# Side-chain changes in an antibody Fv against a CheC-like protein

The target was a CheC-like protein domain-containing protein from Petrotogaceae.

Target sequence: MSIYDEINEQKLDALKELGNIGAGNAATAISTMLNKKIDITVPSAEIIPISELWEEFSDPEEITAGAMIEIGGELHGAILFLLGTQETKQILELLKLPRPEDLTEIDEMTSSAIGEVGNIMCSSYISAISNFTGLNIHSLPPKITVDMLTAIVSESSLMVTEGSDFVILIRTDINIEEYERNVKGFLIYLSDENNIIKLLKAIGMGTNNE

Starting Fv, numbered sequentially along each chain: VH: EVQLQQSGPVLVKPGASVKISCKASGYDFLLHLMHWVRQSNGKSLEWIGRIRPLYDKKSYKHNFKDKASLTVDKSSSTAYMELHSLTSEDSAVYYCARGVLDYWGQGTTLTVSS VL: QAVVTQESALTTSPGETVTLTCRSSTGTVASGRIVNWVQEKPDHLFTGLIAGATNRFPGVPARFSGSLIGDKAALTITGAQTEDEAIYFCALLYRGLNVFGGGTKLTVL

Co-folded model of the target and the binder:
């Protein structure tokens, strides 16, 4: 029995809707924090071999700043907030912080700023999912890294999926409007089969509630 | 275990189209990428494109996007590459290869007569 | 745009250690870069050895190892054997596209 027999197209569509609920709440929270308009894309929801995650990104080797926030409680998983180098500098400008010249080694102030934005996004995302599903979910402190995009996503996926070759990836692209330069980033929910099945059952997509 | 069985050698005239098959077994065909690669003069390898069968998601190297068309038949676990408007310069051995390039088909020799 | 360069040929002896390299024209092969190593044996027999610069596929002998050395990706064969005589290709991911090197012909005398 293949993973896509358990998590079919209809269930993937439901995960897209959950992603939209979480990302929408996160966008509202960040819009309030930054006093800027936030646009989000319609989420994608896919089952992907971890060894093939690079295929999901147009520039998988782009140097990226990432906040990874692990989820605990009744669900296990992770939320990633990811920004390119230019976008990271623009966020720091919006927060009125010094702009680093080189992101290959992140200073403590930049790490704290990215972590704070990521934590607000993740807490808002999780709060919306928790309210919608009734599941008790909490976040752990953010882990900040700078690496190639696909390295961050792959390492986080391996952590989340313990013993699986596949990850369920729910991705939303975000755009933070800033005068004439928009700040673009990724908001990604990473999960495994077991936790996605719990999530789906909580919204009535189990065998007895279909 | 994992096997990729390609269709046999093909001899065609310039201007023709051909469709090369790659039948997969021993793994979950729908979830893994399938790559297509050609080897000219028995030396250099050239990546043509890839497809993710489950979602019908395709990517092509720029110079092949009008030359090649990738498809799958989900029910038979078979990937296809159709090559269009063939010239003698398209004569090569064509391979399918799984996901991370771990398993390869046996190759399909294409000869385009001059 | 991107050019991947490998040694055209190398010669080694049984029991020796040999290192093949893979360089990109677009810059350093940094940590996290997607690098695959593939072996071609006679009669067009292709098999994968390494994915993700360092991860050996199941069934690949332990004498094969992948690494990053300086600005390059490397395939090291520790204690080369006569059956290791083959052509070795690296493939680098560049902007979502695979770019193959020209291949290294390894001779084991």
């Amino acid at each position: 029995m293949s993973i896509y027999d358990e998590i079919n197209e209809q269930k993937l569509d439901a995960l897209k809707e959950l992603g939209n609920i979480g990302a929408g709440n996160a966008a509202t929270a960040i819009s309030t924090m930054l006093n800027k308009k936030i646009d989000i894309t319609v989420p994608s929801a896919e089952i992907i071999p971890i060894s093939e995650l690079w295929e999901e990104f147009s520039d998988p080797e782009e140097i990226t700043a990432g906040a990874m926030i692990e989820i605990g409680g009744e669900l296990h998983g992770a939320i990633l907030f990811l920004l390119g180098t230019q976008e990271t500098k623009q966020i720091l400008e919006l927060l009125k912080l010094p702009r680093p010249e080189d992101l290959t080694e992140i200073d403590e102030m930049t790490s704290s700023a990215i972590g704070e934005v990521g934590n607000i996004m993740c807490s808002s995302y999780i709060s919306a999912i928790s309210n919608f599903t009734g599941l008790n979910i909490h976040s752990l402190p953010p882990k900040i890294t700078v690496d190639m995009l696909t390295a961050i996503v792959s390492e986080s996926s391996l952590m989340v999926t313990e013993g699986s070759d596949f990850v369920i990836l729910i991705r939303t692209d975000i755009n933070i409007e800033e005068y004439e330069r928009n700040v673009k980033g990724f908001l990604i929910y990473l999960s495994d089969e077991n936790n996605i099945i719990k999530l789906l059952k909580a919204i009535g997509m189990g065998t007895n509630n279909e | 275990e994992v096997q990729l069985q390609q269709s046999g050698p093909v001899l065609v005239k310039p201007g023709a189209s051909v469709k090369i098959s790659c039948k997969a077994s021993g793994y979950d065909f729908l979830l893994h990428l399938m790559h297509w690669v050609r080897q000219s003069n028995g030396k250099s390898l050239e990546w043509i494109g890839r497809i993710r069968p489950l979602y019908d998601k395709k990517s092509y190297k720029h110079n092949f996007k009008d030359k090649a068309s990738l498809t799958v038949d989900k029910s038979s676990s078979t990937a296809y590459m159709e090559l269009h408007s063939l010239t003698s310069e398209d004569s090569a051995v064509y391979y399918c290869a799984r996901g991370v390039l771990d398993y390869w088909g046996q190759g399909t020799t294409l000869t385009v007569s001059s | 745009q991107a050019v991947v360069t490998q040694e055209s040929a190398l010669t080694t002896s049984p029991g020796e250690t040999v290192t093949l390299t893979c360089r990109s024209s677009t810059g350093t092969v940094a940590s996290g870069r997607i690098v695959n190593w593939v072996q071609e044996k006679p009669d067009h027999l292709f098999t994968g050895l390494i994915a993700g610069a360092t991860n050996r596929f199941p069934g690949v002998p332990a004498r094969f190892s992948g690494s990053l050395i300086g600005d390059k990706a490397a395939l090291t064969i520790t204690g080369a054997q006569t059956e290791d005589e083959a052509i070795y290709f690296c493939a680098l991911l560049y902007r979502g596209l695979n770019v193959f090197g020209g291949g290294t012909k390894l001779t084991v005398l």

All structures and binding effects described here were computed rather than measured.

## Heavy Y55T

Heavy Y55, in CDR-H2, lay against target L12 and E46 and hydrogen-bonded to the backbone of target I47. Benchmarked against the starting design, the initial reference, the Y55T variant ranked lower for predicted binding. Threonine kept no steady contact, the pose shifted, and heavy D28 and L30 lost target Y4. The shorter side chain probably could not span the gap.

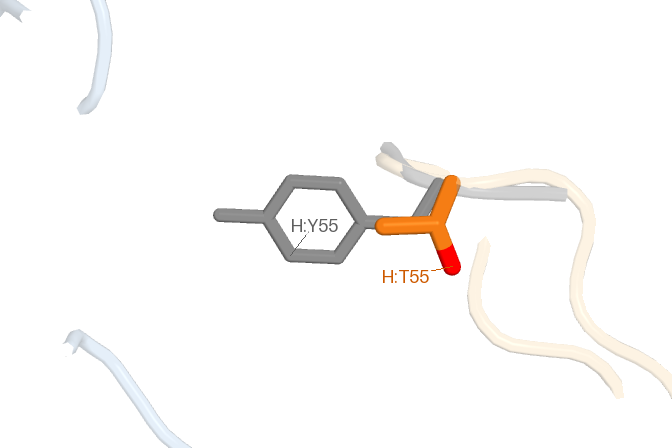
Heavy Y55T, with the old binder overlaid on the new pose, the old side chain gray and the new orange; target residues, blue elsewhere, are too distant to appear. In every panel, a dashed line is a polar contact in that particular model; the text goes by what most predictions agree on, which may be fewer bonds.

## Heavy L33Y

In CDR-H1, heavy L33 nestled against target E52, W54 and E55, with a backbone hydrogen bond to E52. Applied to the reference, L33Y was predicted to be highly detrimental to binding. Tyrosine kept that bond and reached target I48 and E56, hydrogen-bonding to the latter, but no longer packed against E52 or W54. The new contacts apparently could not replace leucine's fit.

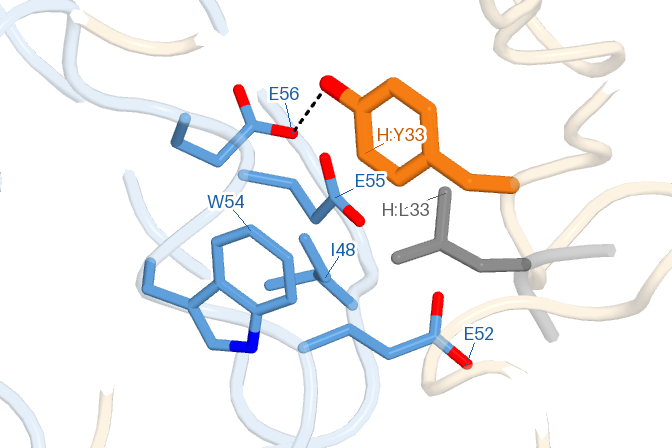
Heavy L33Y with target I48, E52, W54, E55 and E56.

## Heavy H32D

Heavy H32, in CDR-H1, rested on target P49 and hydrogen-bonded to target E52. Modelled binding after H32D was much weaker than the reference's. Aspartate made neither contact and placed its negative charge near E52, so repulsion probably contributed.

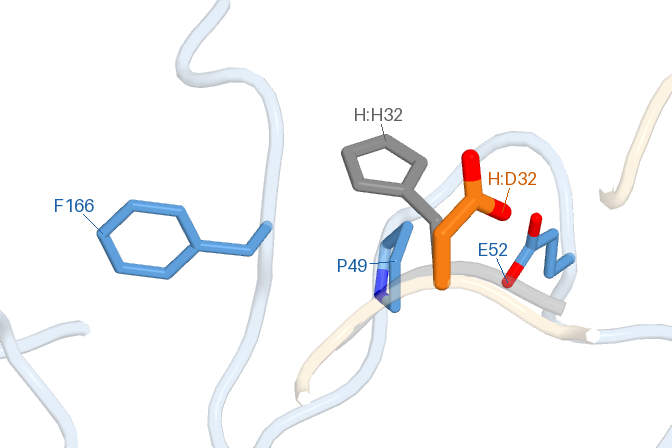
Heavy H32D with target P49, E52 and F166.

## Heavy V100L

Heavy V100, in CDR-H3, contacted target S51. The V100L variant underperformed the reference in predicted binding. Leucine met target D165 instead, and the pose shifted, with heavy D28 and L30 losing target Y4. Accommodating the longer side chain may have displaced the Fv.

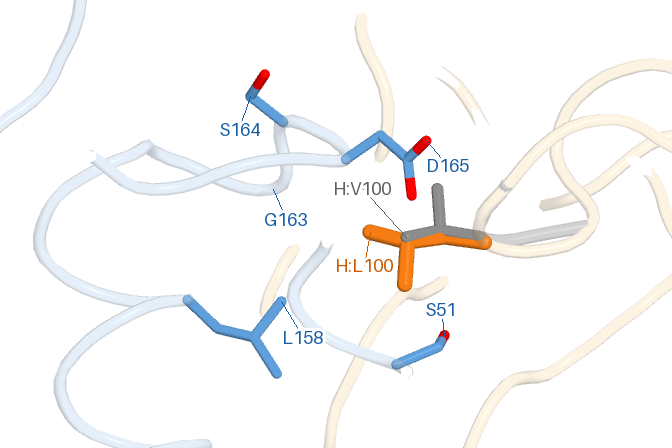
Heavy V100L, with the old binder overlaid on the new pose, beside target S51, L158, G163, S164 and D165.

## Light S31L

Light S31, in CDR-L1, only grazed target D147. As far as predicted binding went, S31L was about neutral, and the reference stood. Leucine merely brushed target E61 and M148, suggesting a peripheral position. Light R33 lost its salt bridge to E61 without evident net cost.

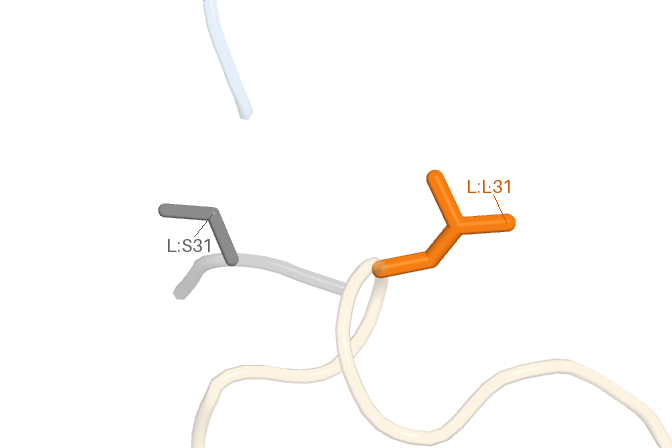
Light S31L, with the old binder overlaid on the new pose and no target residue near enough to draw.

## Light N98I

Light N98, in CDR-L3, had marginal contact with target W54. The N98I variant ranked about level with the reference for predicted binding and was not kept. Isoleucine settled against W54, but light I34 lost that residue and target T150. Gains and losses may have cancelled.

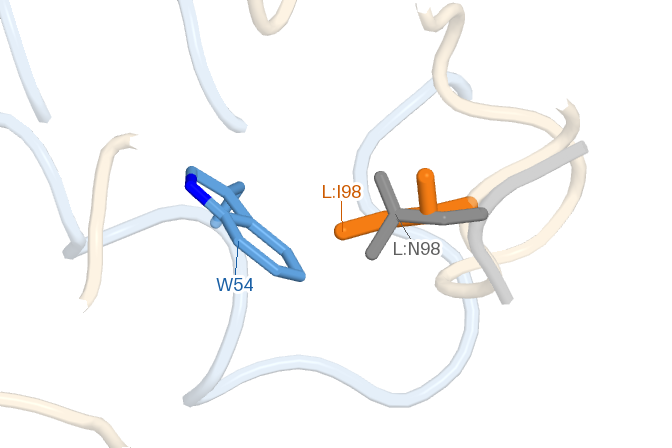
Light N98I with target W54.

## Heavy L33F

This change put an aromatic ring in place of the leucine beside target E52, W54 and E55. L33F was predicted to harm the reference's binding severely. Like tyrosine, phenylalanine kept the backbone bond and reached target E56 but gave up packing against E52 and W54. The shared pattern implicated the ring's bulk rather than tyrosine's hydroxyl.

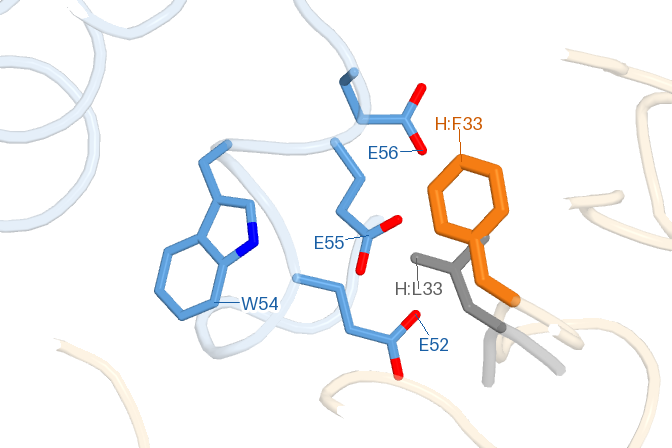
Heavy L33F with target E52, W54, E55 and E56.

## Heavy Y55R

Arginine replaced the tyrosine that touched target L12, E46 and the I47 backbone. Computed binding after Y55R was far weaker than the reference's. The variant could not be placed reliably, leaving its contacts unknown. A flexible, positive side chain seemed a poor substitute, despite the nearby acidic E46.

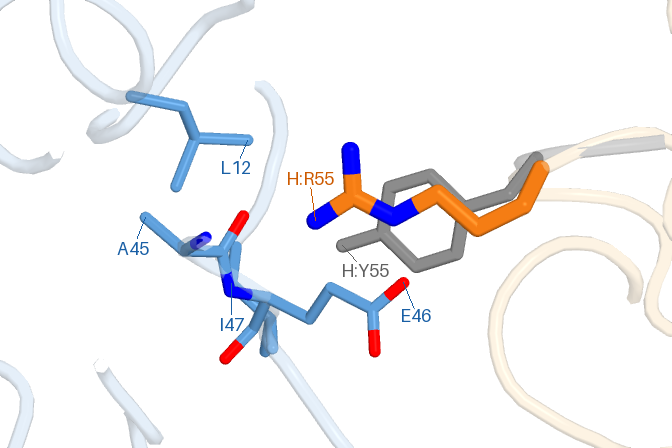
Heavy Y55R, overlaid on the reference pose, with target L12, A45, E46 and I47.

## Heavy Y55F

This change removed only the hydroxyl from the tyrosine hydrogen-bonded to the target I47 backbone. In predicted binding, Y55F fell far short of the reference. No dependable pose emerged to explain the loss. Taken together, the changes here suggested a need for a hydroxyl held at the end of a rigid ring.

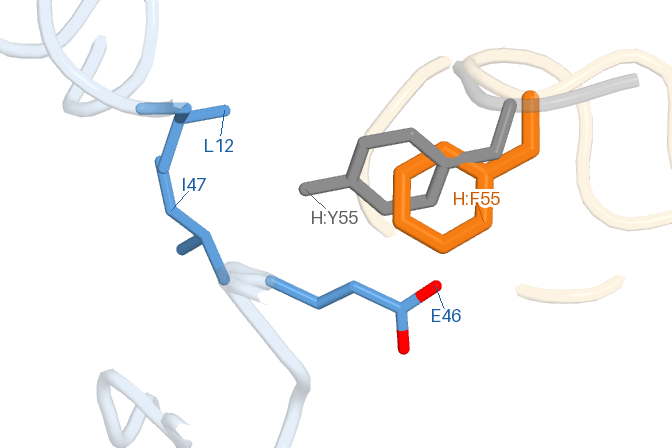
Heavy Y55F, overlaid on the reference pose, with target L12, E46 and I47.

## Heavy L30V

Heavy L30, in CDR-H1, leaned on target Y4. For predicted binding, L30V was detrimental relative to the reference. Valine made no lasting contact, and heavy D28 also lost its hold on Y4. Leucine's extra length was probably needed to reach the ring.

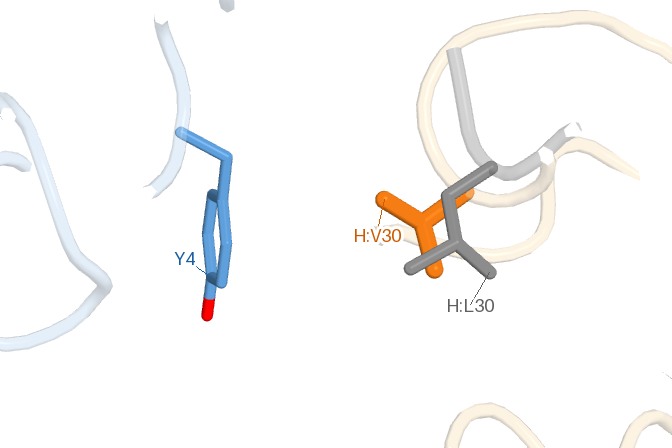
Heavy L30V with target Y4.

## Light G96K

Light G96, in CDR-L3, skimmed target W54, S58 and P60. Against the reference, the G96K variant ranked higher for predicted binding and became the new reference. Lysine lay along target W54, E55, F57, S58 and P60 and hydrogen-bonded to the E55 and F57 backbones, while light R95 gained a backbone hydrogen bond to target E61. Lysine's long hydrocarbon stem and donor tip probably outweighed the contacts lost by heavy H32 and light I34.

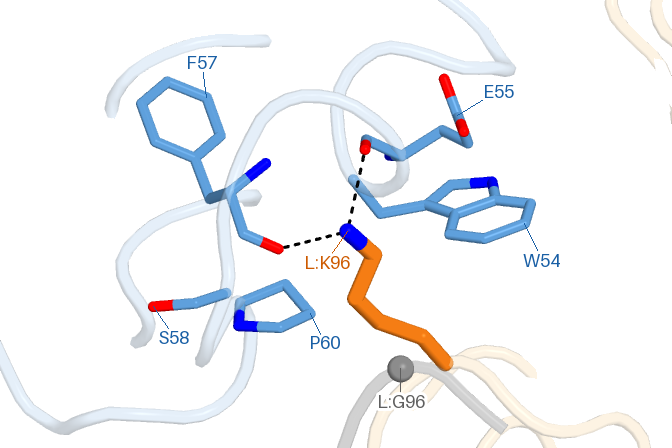
Light G96K with target W54, E55, F57, S58 and P60.

## Heavy L54A

In the reference carrying light G96K, heavy L54 of CDR-H2 made only glancing contact with target Y4. Applied to this binder, L54A was predicted to benefit binding, and the variant became the reference. Alanine sat against Y4, and heavy D28 gained hydrogen bonds to target S2 and the I3 backbone, although light K96 lost some packing. Removing bulk may have let the target's N-terminal segment settle closer.

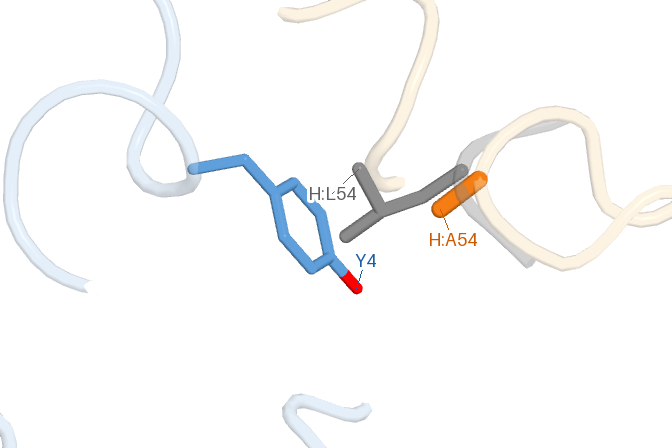
Heavy L54A with target Y4.

## Light R33K

Light R33, in CDR-L1, formed a salt bridge with target E61. Expected binding after R33K was about the same as the reference's, and the change was not retained. Lysine preserved the bridge and also rested against E61, suggesting that either positive side chain served.

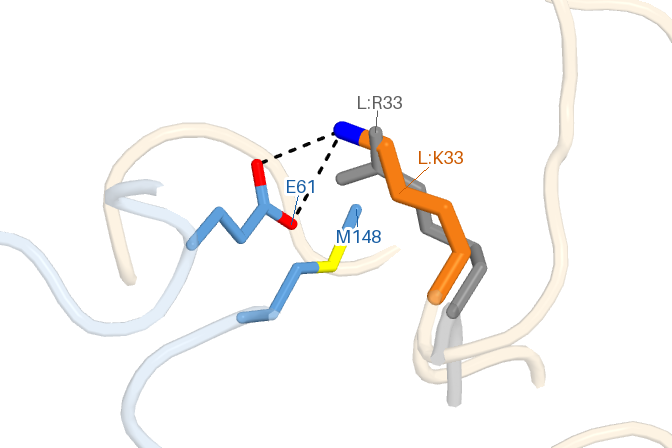
Light R33K with target E61 and M148.

## Heavy L31F

Heavy L31, in CDR-H1, occupied a hydrophobic patch formed by target I47, P49 and F166. The L31F variant greatly underperformed the reference in computed binding. Phenylalanine gained target I3 and Y4 but left P49, while heavy D28 lost its bond to the I3 backbone and heavy Y55 lost its contacts with Y4. The larger ring probably crowded its neighbours.

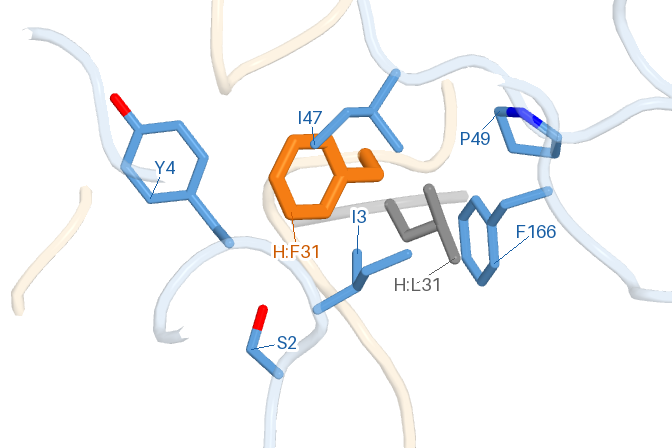
Heavy L31F with target S2, I3, Y4, I47, P49 and F166.

## Light G96K with heavy L54A

The best design carried both changes and ranked far above the start for predicted binding, with a confidently modelled interface.

Final Fv: VH: EVQLQQSGPVLVKPGASVKISCKASGYDFLLHLMHWVRQSNGKSLEWIGRIRPAYDKKSYKHNFKDKASLTVDKSSSTAYMELHSLTSEDSAVYYCARGVLDYWGQGTTLTVSS VL: QAVVTQESALTTSPGETVTLTCRSSTGTVASGRIVNWVQEKPDHLFTGLIAGATNRFPGVPARFSGSLIGDKAALTITGAQTEDEAIYFCALLYRKLNVFGGGTKLTVL

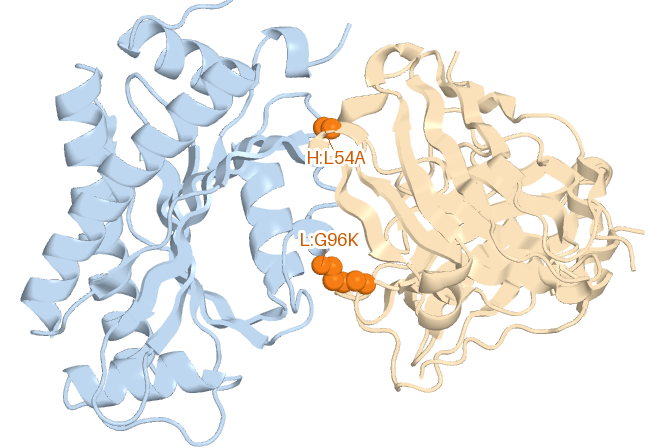
The whole final complex, with the target pale blue, the Fv pale orange, and the side chains from light G96K and heavy L54A as orange spheres.

## What the predictions favored

The predictions favored leucines in CDR-H1: heavy L30 against target Y4, heavy L31 on target I47, P49 and F166, and heavy L33 beside target E52, W54 and E55. They also favored tyrosine at heavy 55 for the target I47 backbone, a small residue at heavy 54, histidine over aspartate at heavy 32, and lysine at light 96 to cover target W54 and P60 and bond to the nearby backbone. Positive side chains at heavy 52, heavy 57 and light 33 complemented the target's glutamates, although only the last was varied.

They disfavored aromatic rings at heavy 31 and 33, negative charge near target E52, shortening heavy L30, lengthening heavy V100, and every replacement tried for heavy Y55. Added hydrophobicity at light 31 or 98 brought no predicted gain.